# Minibinder edits against a Bacteroides immunoglobulin-like domain-containing protein

The binder covered an exposed strand and neighbouring side chains of its target, an immunoglobulin-like domain-containing protein from Bacteroides. Nothing was measured; all structures and outcomes here were computed by a model.

Target sequence: MKLILSVILCMLLLGCQNNKKNSDIMSYPNDTTARKEQQIQQKKEEVTMITLRDEYHLPLSKIEVRITNHSNMDILTGVGYYIEYFTDNEWTRVPLNYAFVEIAIIVLPDSSEDYIIDLQANKHDYKKGLYRVVKRIKAGNKEVFLKAQFKIS

Starting binder, 85 residues: DEEIVDVELDDPDIDEEEGEARYDLSYRTRSGRRARLNIPVPTDYLDDDDDTYELTLLARMKDGRKYRFTLTLSRSGAEVELEEI

Modelled complex:
Amino acid sequence: MKLILSVILCMLLLGCQNNKKNSDIMSYPNDTTARKEQQIQQKKEEVTMITLRDEYHLPLSKIEVRITNHSNMDILTGVGYYIEYFTDNEWTRVPLNYAFVEIAIIVLPDSSEDYIIDLQANKHDYKKGLYRVVKRIKAGNKEVFLKAQFKIS
Amino acid sequence: DEEIVDVELDDPDIDEEEGEARYDLSYRTRSGRRARLNIPVPTDYLDDDDDTYELTLLARMKDGRKYRFTLTLSRSGAEVELEEI
Repeated sequence: MKLILSVILCMLLLGCQNNKKNSDIMSYPNDTTARKEQQIQQKKEEVTMITLRDEYHLPLSKIEVRITNHSNMDILTGVGYYIEYFTDNEWTRVPLNYAFVEIAIIVLPDSSEDYIIDLQANKHDYKKGLYRVVKRIKAGNKEVFLKAQFKIS
Repeated sequence: DEEIVDVELDDPDIDEEEGEARYDLSYRTRSGRRARLNIPVPTDYLDDDDDTYELTLLARMKDGRKYRFTLTLSRSGAEVELEEI
């Protein structure tokens, strides 16, 4: 059984929050970068994630997200996710026990999948405020961190 | 018709420098649609040449069919079992 090792590895990967500064690749203009940015324009149709509701009310134990694959390739949605809380003008990770099983979901081109996100409300006292779900996916060799905001009122 | 009628899972391409074993999964539907998906697995999960690692993939097809791919992966080979669920 290597599930415990996978959990530790996933938590290390999730602890490395790659902020949205991925736009740095697109913001560094040189001749090669400019030409790759033109090819990357097709990727604006890539993958999105939203919560099924903008607003939720306590008590709350689970939310749903929808991942939509706008690309022309199958994608893999990894098993991991984490929750962030917006406070003091920054996103802070909600401290949960993030354990993930060895299951992945294939999302076909032009298809959507709904995913239940367990907030683990018995382990964290959620307060009213702004939150987001962060989820890692893979499209070919490319790793993308999808983010979907929701409010608890 | 999105019934899957053919599935192949290739032997891995092992990248020791990046610590990754990469498997190509391909399937074809009755309507003739083909898909290919590259599945990376950390080589840490494949410590022993005889060890196998099981990975489950779930897919919902556009016609509502649902499939489970059960992959049994090793450094020397790969097997796939397909089940409609």

The binder's fifth strand paired with the target through backbone hydrogen bonds from Thr56 and Leu58 to target Glu102, Ala104 and Ile106. Several hydrophobic binder side chains gathered around target Ile106. Each variant was made from and compared with the template, meaning the best design so far.

## 1. Binder Lys62

Leucine in place of Lys62 was predicted to be neutral and was not kept. This loop position still touched target Leu108 but lost its hydrogen bond to the backbone of target Pro109, which suggested that bond was dispensable. Binder Leu58 gained contact with target Ile105.

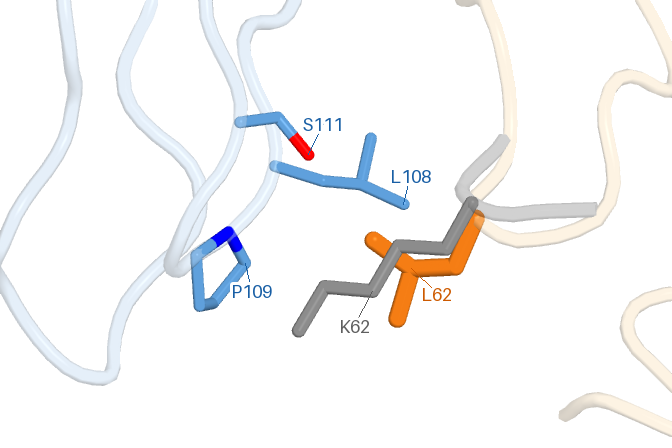
Leucine (orange) in place of Lys62 (gray), with target Leu108, Pro109 and Ser111 (blue) and the old binder overlaid on the new pose. In every panel, a dashed line is a polar contact in that particular model; the discussion ignores those that don't recur across predictions.

## 2. Binder Leu46

Phenylalanine in place of Leu46 improved predicted binding, and the variant became the template. Neither loop residue touched the target consistently, so any effect was probably indirect. The binder shifted, and its Leu58 came against target Ile105.

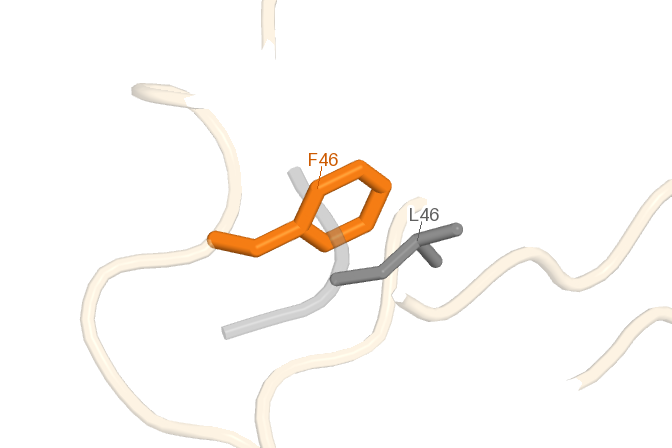
Phenylalanine in place of Leu46, with no target residue close enough to draw.

## 3. Binder Met61

Lysine in place of Met61 made the design far less likely to bind, by the model. Methionine had rested against target Leu108, whereas the variant could not be placed reliably. A charge may have been poorly suited to that hydrophobic contact.

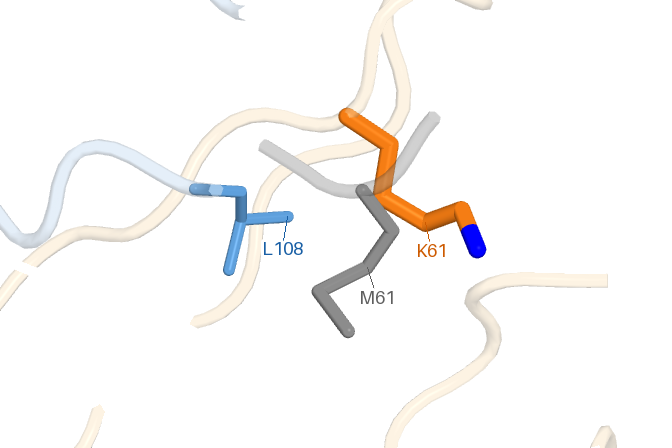
Lysine in place of Met61, beside target Leu108.

## 4. Binder Ala35

Serine in place of Ala35 was predicted to stabilize the complex and was carried forward. Alanine, on the fourth strand, had only grazed target Asp74. Serine hydrogen-bonded to it, which plausibly explained the gain.

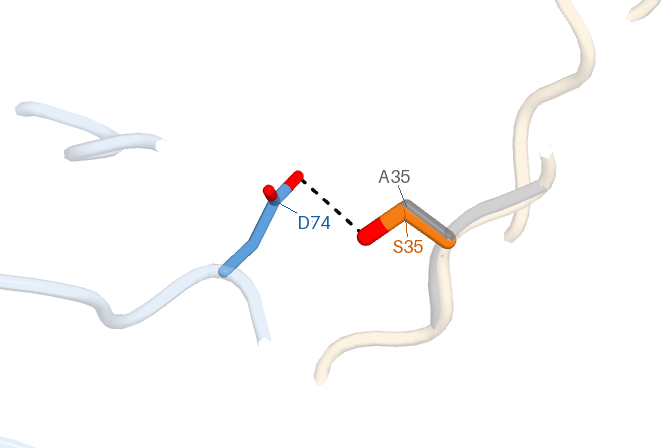
Serine in place of Ala35, beside target Asp74, with the old binder overlaid on the new pose.

## 5. Binder Asp6

With serine in place of Asp6, predicted binding was essentially unchanged, and the template stayed. This first-strand position made no lasting target contact with either side chain.

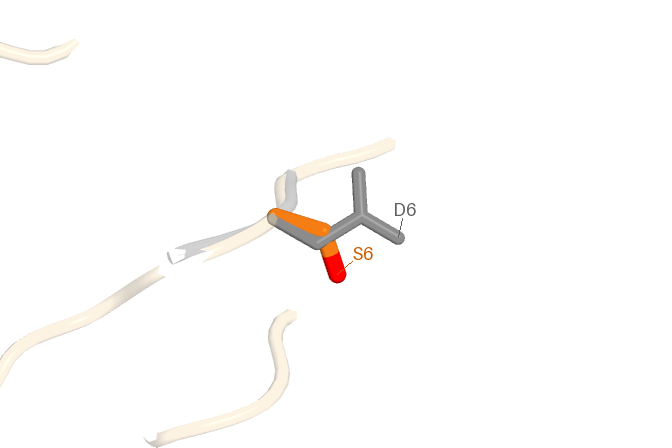
Serine in place of Asp6, with the old binder overlaid on the new pose and no target residue nearby.

## 6. Binder Leu37

Phenylalanine in place of Leu37 was predicted to be strongly deleterious. From the fourth strand, leucine had touched target Asp74, Ile75 and Ile106; phenylalanine exchanged Ile75 for Leu76. The bulkier ring may have fitted poorly, though these contacts hardly explained so large a loss.

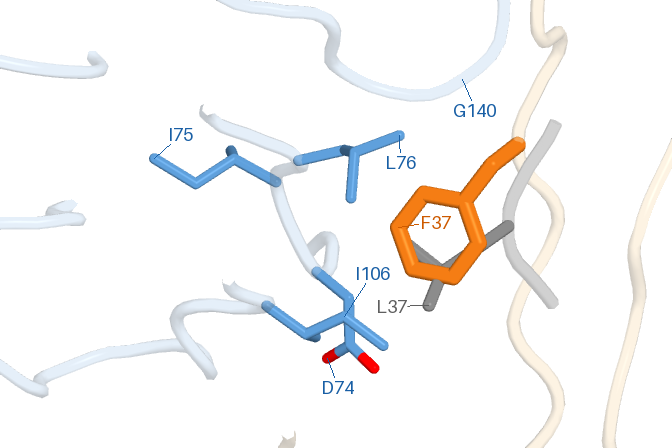
Phenylalanine in place of Leu37, among target Asp74, Ile75, Leu76 and Ile106.

## 7. Binder Leu58

Valine in place of Leu58 reduced predicted binding. The backbone hydrogen bonds to target Ala104 and Ile106 survived, but packing against target Ile103 and Ile105 disappeared. Valine suits strands well, yet here it seemed too short to reach those partners.

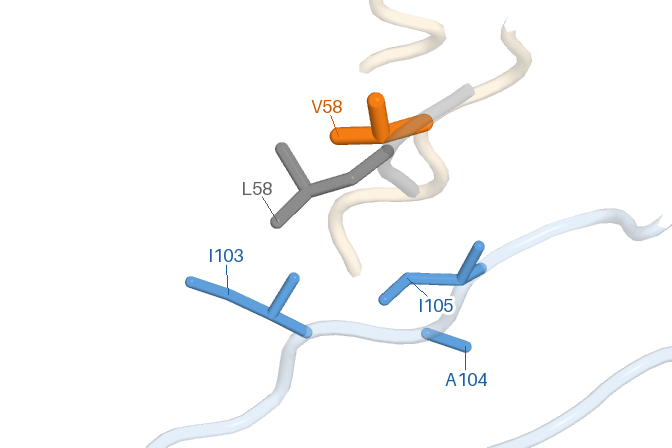
Valine in place of Leu58, opposite target Ile103, Ala104 and Ile105.

## 8. Binder Arg60

Histidine in place of Arg60 was predicted to destabilize the complex. The fifth-strand arginine had formed a salt bridge with target Glu113. Histidine still touched and hydrogen-bonded to that glutamate but, being mostly uncharged, probably offered less attraction.

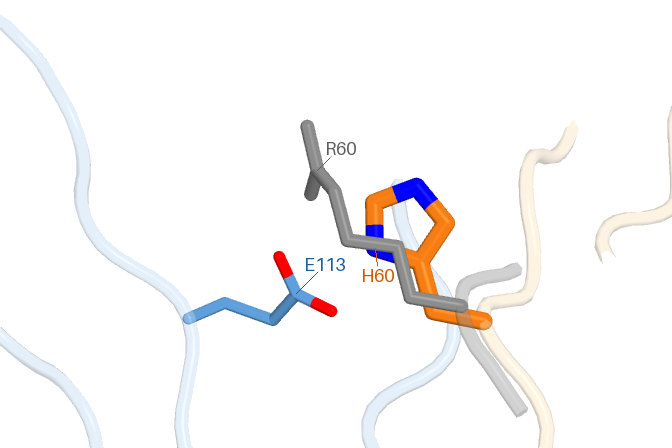
Histidine in place of Arg60, beside target Glu113.

## 9. Binder Arg22

Aspartate in place of Arg22 was predicted to be beneficial and joined the template. Neither third-strand residue had a steady partner on the target. Binder Pro40 gained contact with target Ile8, but the contacts gave no direct reason for the benefit.

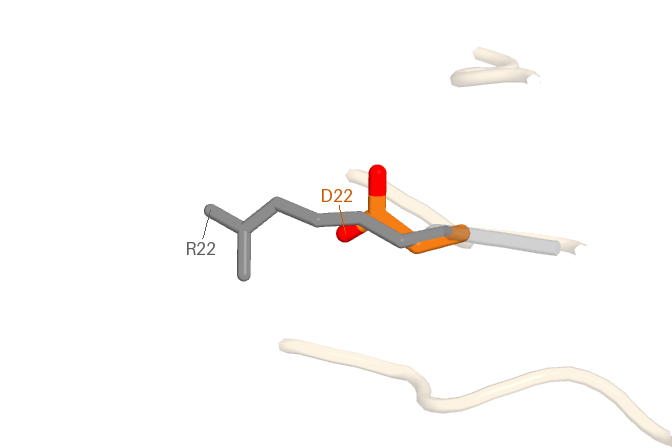
Aspartate in place of Arg22, with no target residue close enough to draw.

## 10. Binder Ser35

Tyrosine in place of Ser35 sharply reduced predicted binding. Serine had hydrogen-bonded to target Asp74, while the variant gave no trustworthy arrangement of the complex. Tyrosine also carries a hydroxyl, but its large ring presumably could not be accommodated.

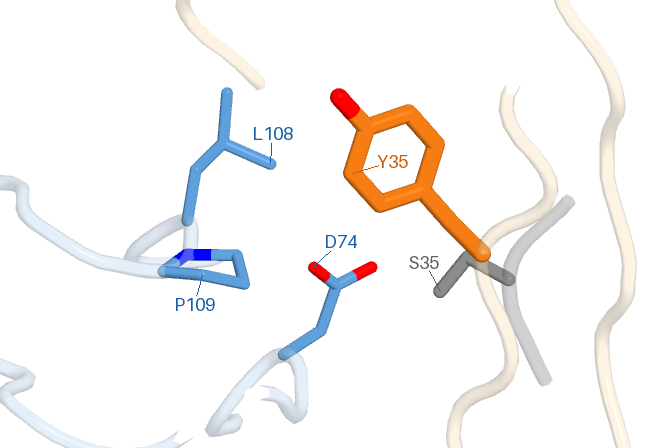
Tyrosine in place of Ser35, with target Asp74, Leu108 and Pro109.

## 11. Binder Leu55

Lysine in place of Leu55 was predicted to destabilize the complex greatly. The fifth-strand leucine had lain against target Glu102; lysine only brushed Glu102 and Ala104, forming no salt bridge. The binder shifted, and its Leu37, Asn38 and Pro40 lost contacts with target Ile75, Lys138 and Ile8, respectively. An opposite charge apparently could not replace nonpolar packing.

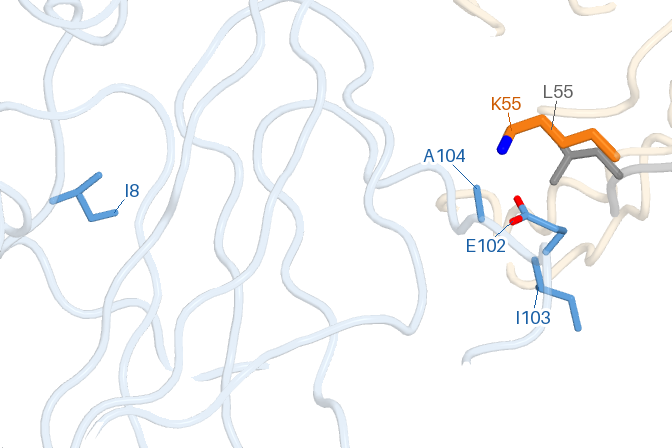
Lysine in place of Leu55, near target Glu102, Ile103 and Ala104.

## 12. Binder Tyr45

Glutamine in place of Tyr45 left predicted binding about the same and was not adopted. The loop tyrosine had touched target Lys2 and Val7, with a backbone hydrogen bond to Lys2. Glutamine held none of these, the pose moved, and binder Pro40 left target Ile8, so these contacts appeared to contribute little.

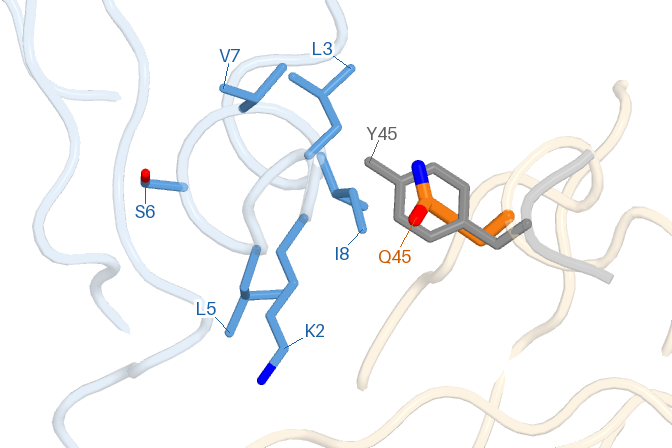
Glutamine in place of Tyr45, near target Lys2, Val7 and Ile8.

## 13. Binder Leu57

With tyrosine in place of Leu57, the model made binding much less likely. Both fifth-strand residues contacted target Leu76, Ala104 and Ile106. However, the binder moved, separating its Leu37, Pro40 and Leu58 from target Ile75, Ile8 and Ile105, respectively. The larger, more polar side chain may have disturbed the surrounding packing.

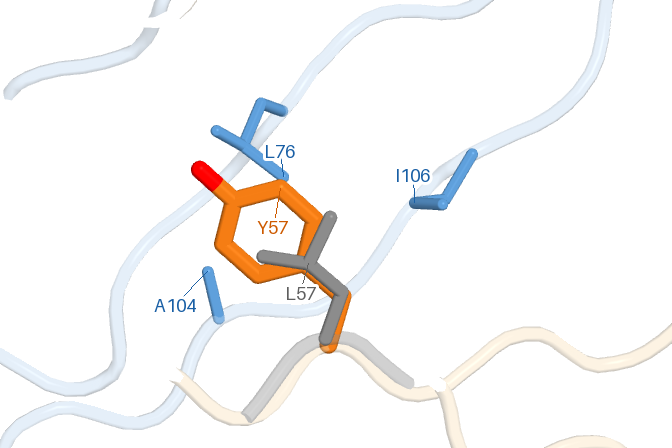
Tyrosine in place of Leu57, with target Leu76, Ala104 and Ile106 and the old binder overlaid on the new pose.

## 14. Binder Tyr27

Valine in place of Tyr27 was predicted to be highly deleterious. Tyrosine had reached from the third strand to hydrogen-bond with target Asp74, and without it the binder's placement was uncertain. Valine's lack of both reach and hydroxyl was a likely cause.

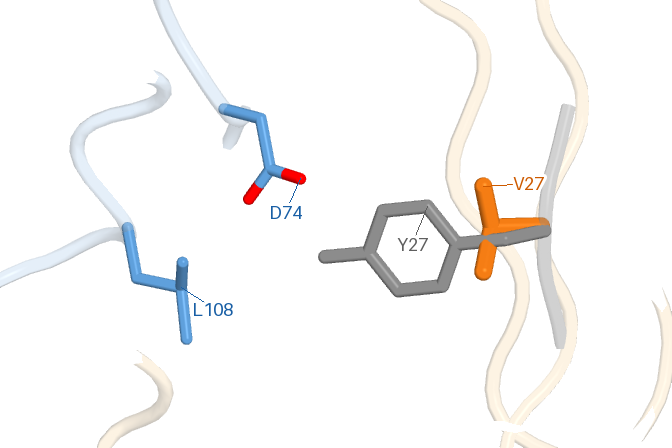
Valine in place of Tyr27, overlaid on the template's pose, with target Asp74 and Leu108.

## 15. Binder Leu55

Aspartate in place of Leu55 greatly reduced predicted binding. Leucine's packing gave way to a negative charge beside target Glu102. Binder Thr56 lost its backbone hydrogen bond to that glutamate, and binder Pro40 left target Ile8. Repulsion may have contributed, but since lysine also fared badly, the position seemed to need a nonpolar side chain.

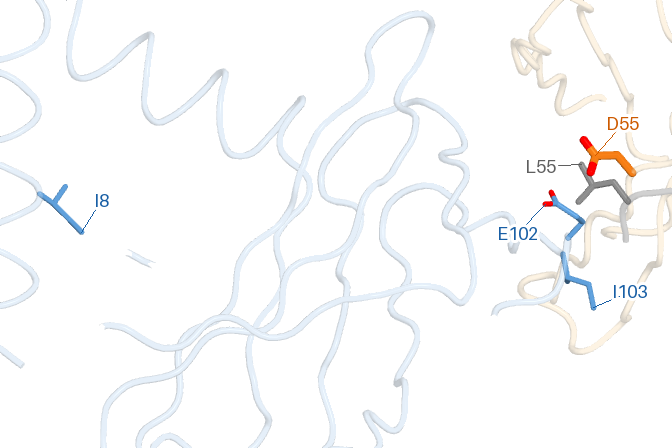
Aspartate in place of Leu55, with target Ile8, Glu102 and Ile103.

## 16. Binder Ser35

Glutamate in place of Ser35 made the design more likely to bind, by the model, and gave a new template. Where serine had hydrogen-bonded to target Asp74, glutamate packed against it and bonded to its backbone, despite their like charges.

The binder shifted: its Glu20 formed a salt bridge with target Arg136, its Pro40 moved from target Ile8 to Arg136, and its Ile39 met target Leu76. Binder Tyr53 and Leu55 left target Glu102. Together, the gains apparently outweighed the losses and the repulsion.

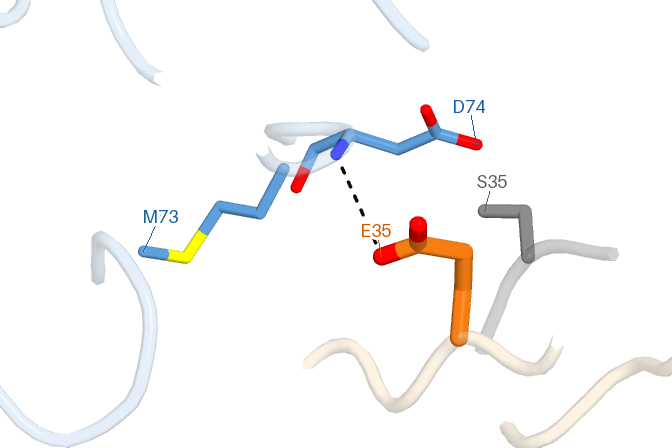
Glutamate in place of Ser35, beside target Met73 and Asp74.

## 17. Binder Pro42

Valine in place of Pro42 was predicted to destabilize the complex severely. The fourth-strand proline had sat against target Tyr98 and Phe100, whereas valine found no steady contact. As the pose shifted, binder Glu20, Leu37 and Ile39 lost target Arg136, Ile75 and Leu76, respectively, although binder Leu57 and Met61 gained target Ala104 and Leu108. Proline's rigid ring may have both suited the aromatic surface and positioned the strand.

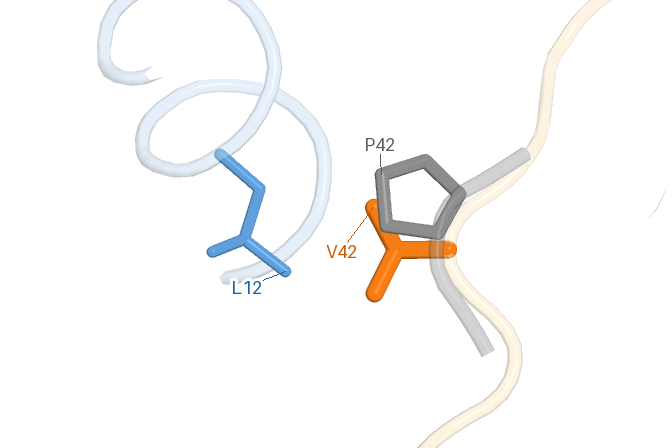
Valine in place of Pro42, with target Leu12 and the old binder overlaid on the new pose.

## 18. Binder Glu35

With alanine in place of Glu35, predicted binding fell steeply. Alanine scarcely reached target Asp74, giving up both the packing and the hydrogen bond to its backbone. This supported the inference that the position benefited from a side chain able to bond there.

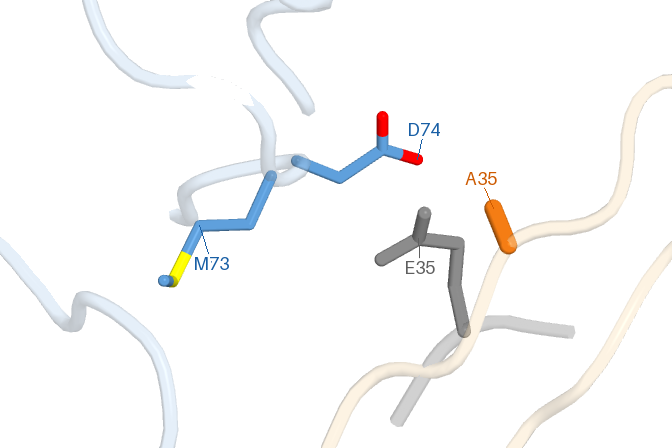
Alanine in place of Glu35, beside target Met73 and Asp74.

## The final design and the target's preferences

The best design was variant 16, predicted to bind far better than the start. It carried aspartate in place of Arg22, glutamate in place of Ala35 and phenylalanine in place of Leu46.

Final binder: DEEIVDVELDDPDIDEEEGEADYDLSYRTRSGRRERLNIPVPTDYFDDDDDTYELTLLARMKDGRKYRFTLTLSRSGAEVELEEI

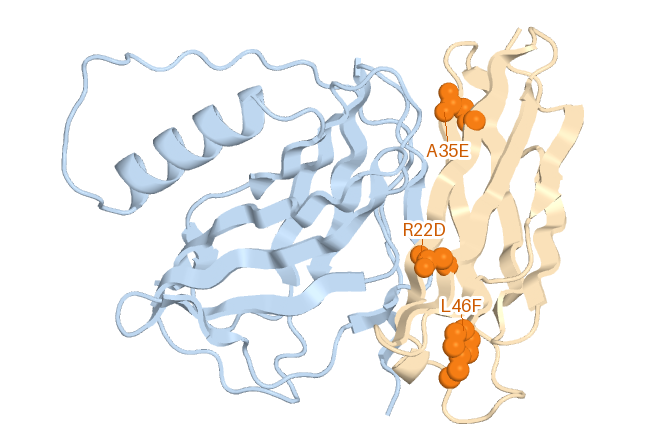
The final complex, with the target pale blue, the binder pale orange and side chains that differ from the start as orange spheres.

The predictions favored a binder strand paired with target Glu102 to Ile106 and supported by closely fitting nonpolar side chains. On the binder, that meant leucines at 37, 55, 57 and 58, methionine at 61, and proline at 42 against target Tyr98 and Phe100. Target Asp74 was best served by binder Tyr27 and by glutamate, or less well serine, at 35, while target Glu113 favored arginine at binder position 60. Binder Asp22 and Phe46 helped without steady target contact, and positions 6, 45 and 62 tolerated the edits tried.

In the binder, the predictions favored avoiding aromatic rings at 35, 37 and 57, either charge at 55, lysine at 61, valine at 27, 42 and 58, histidine at 60 and alanine at 35.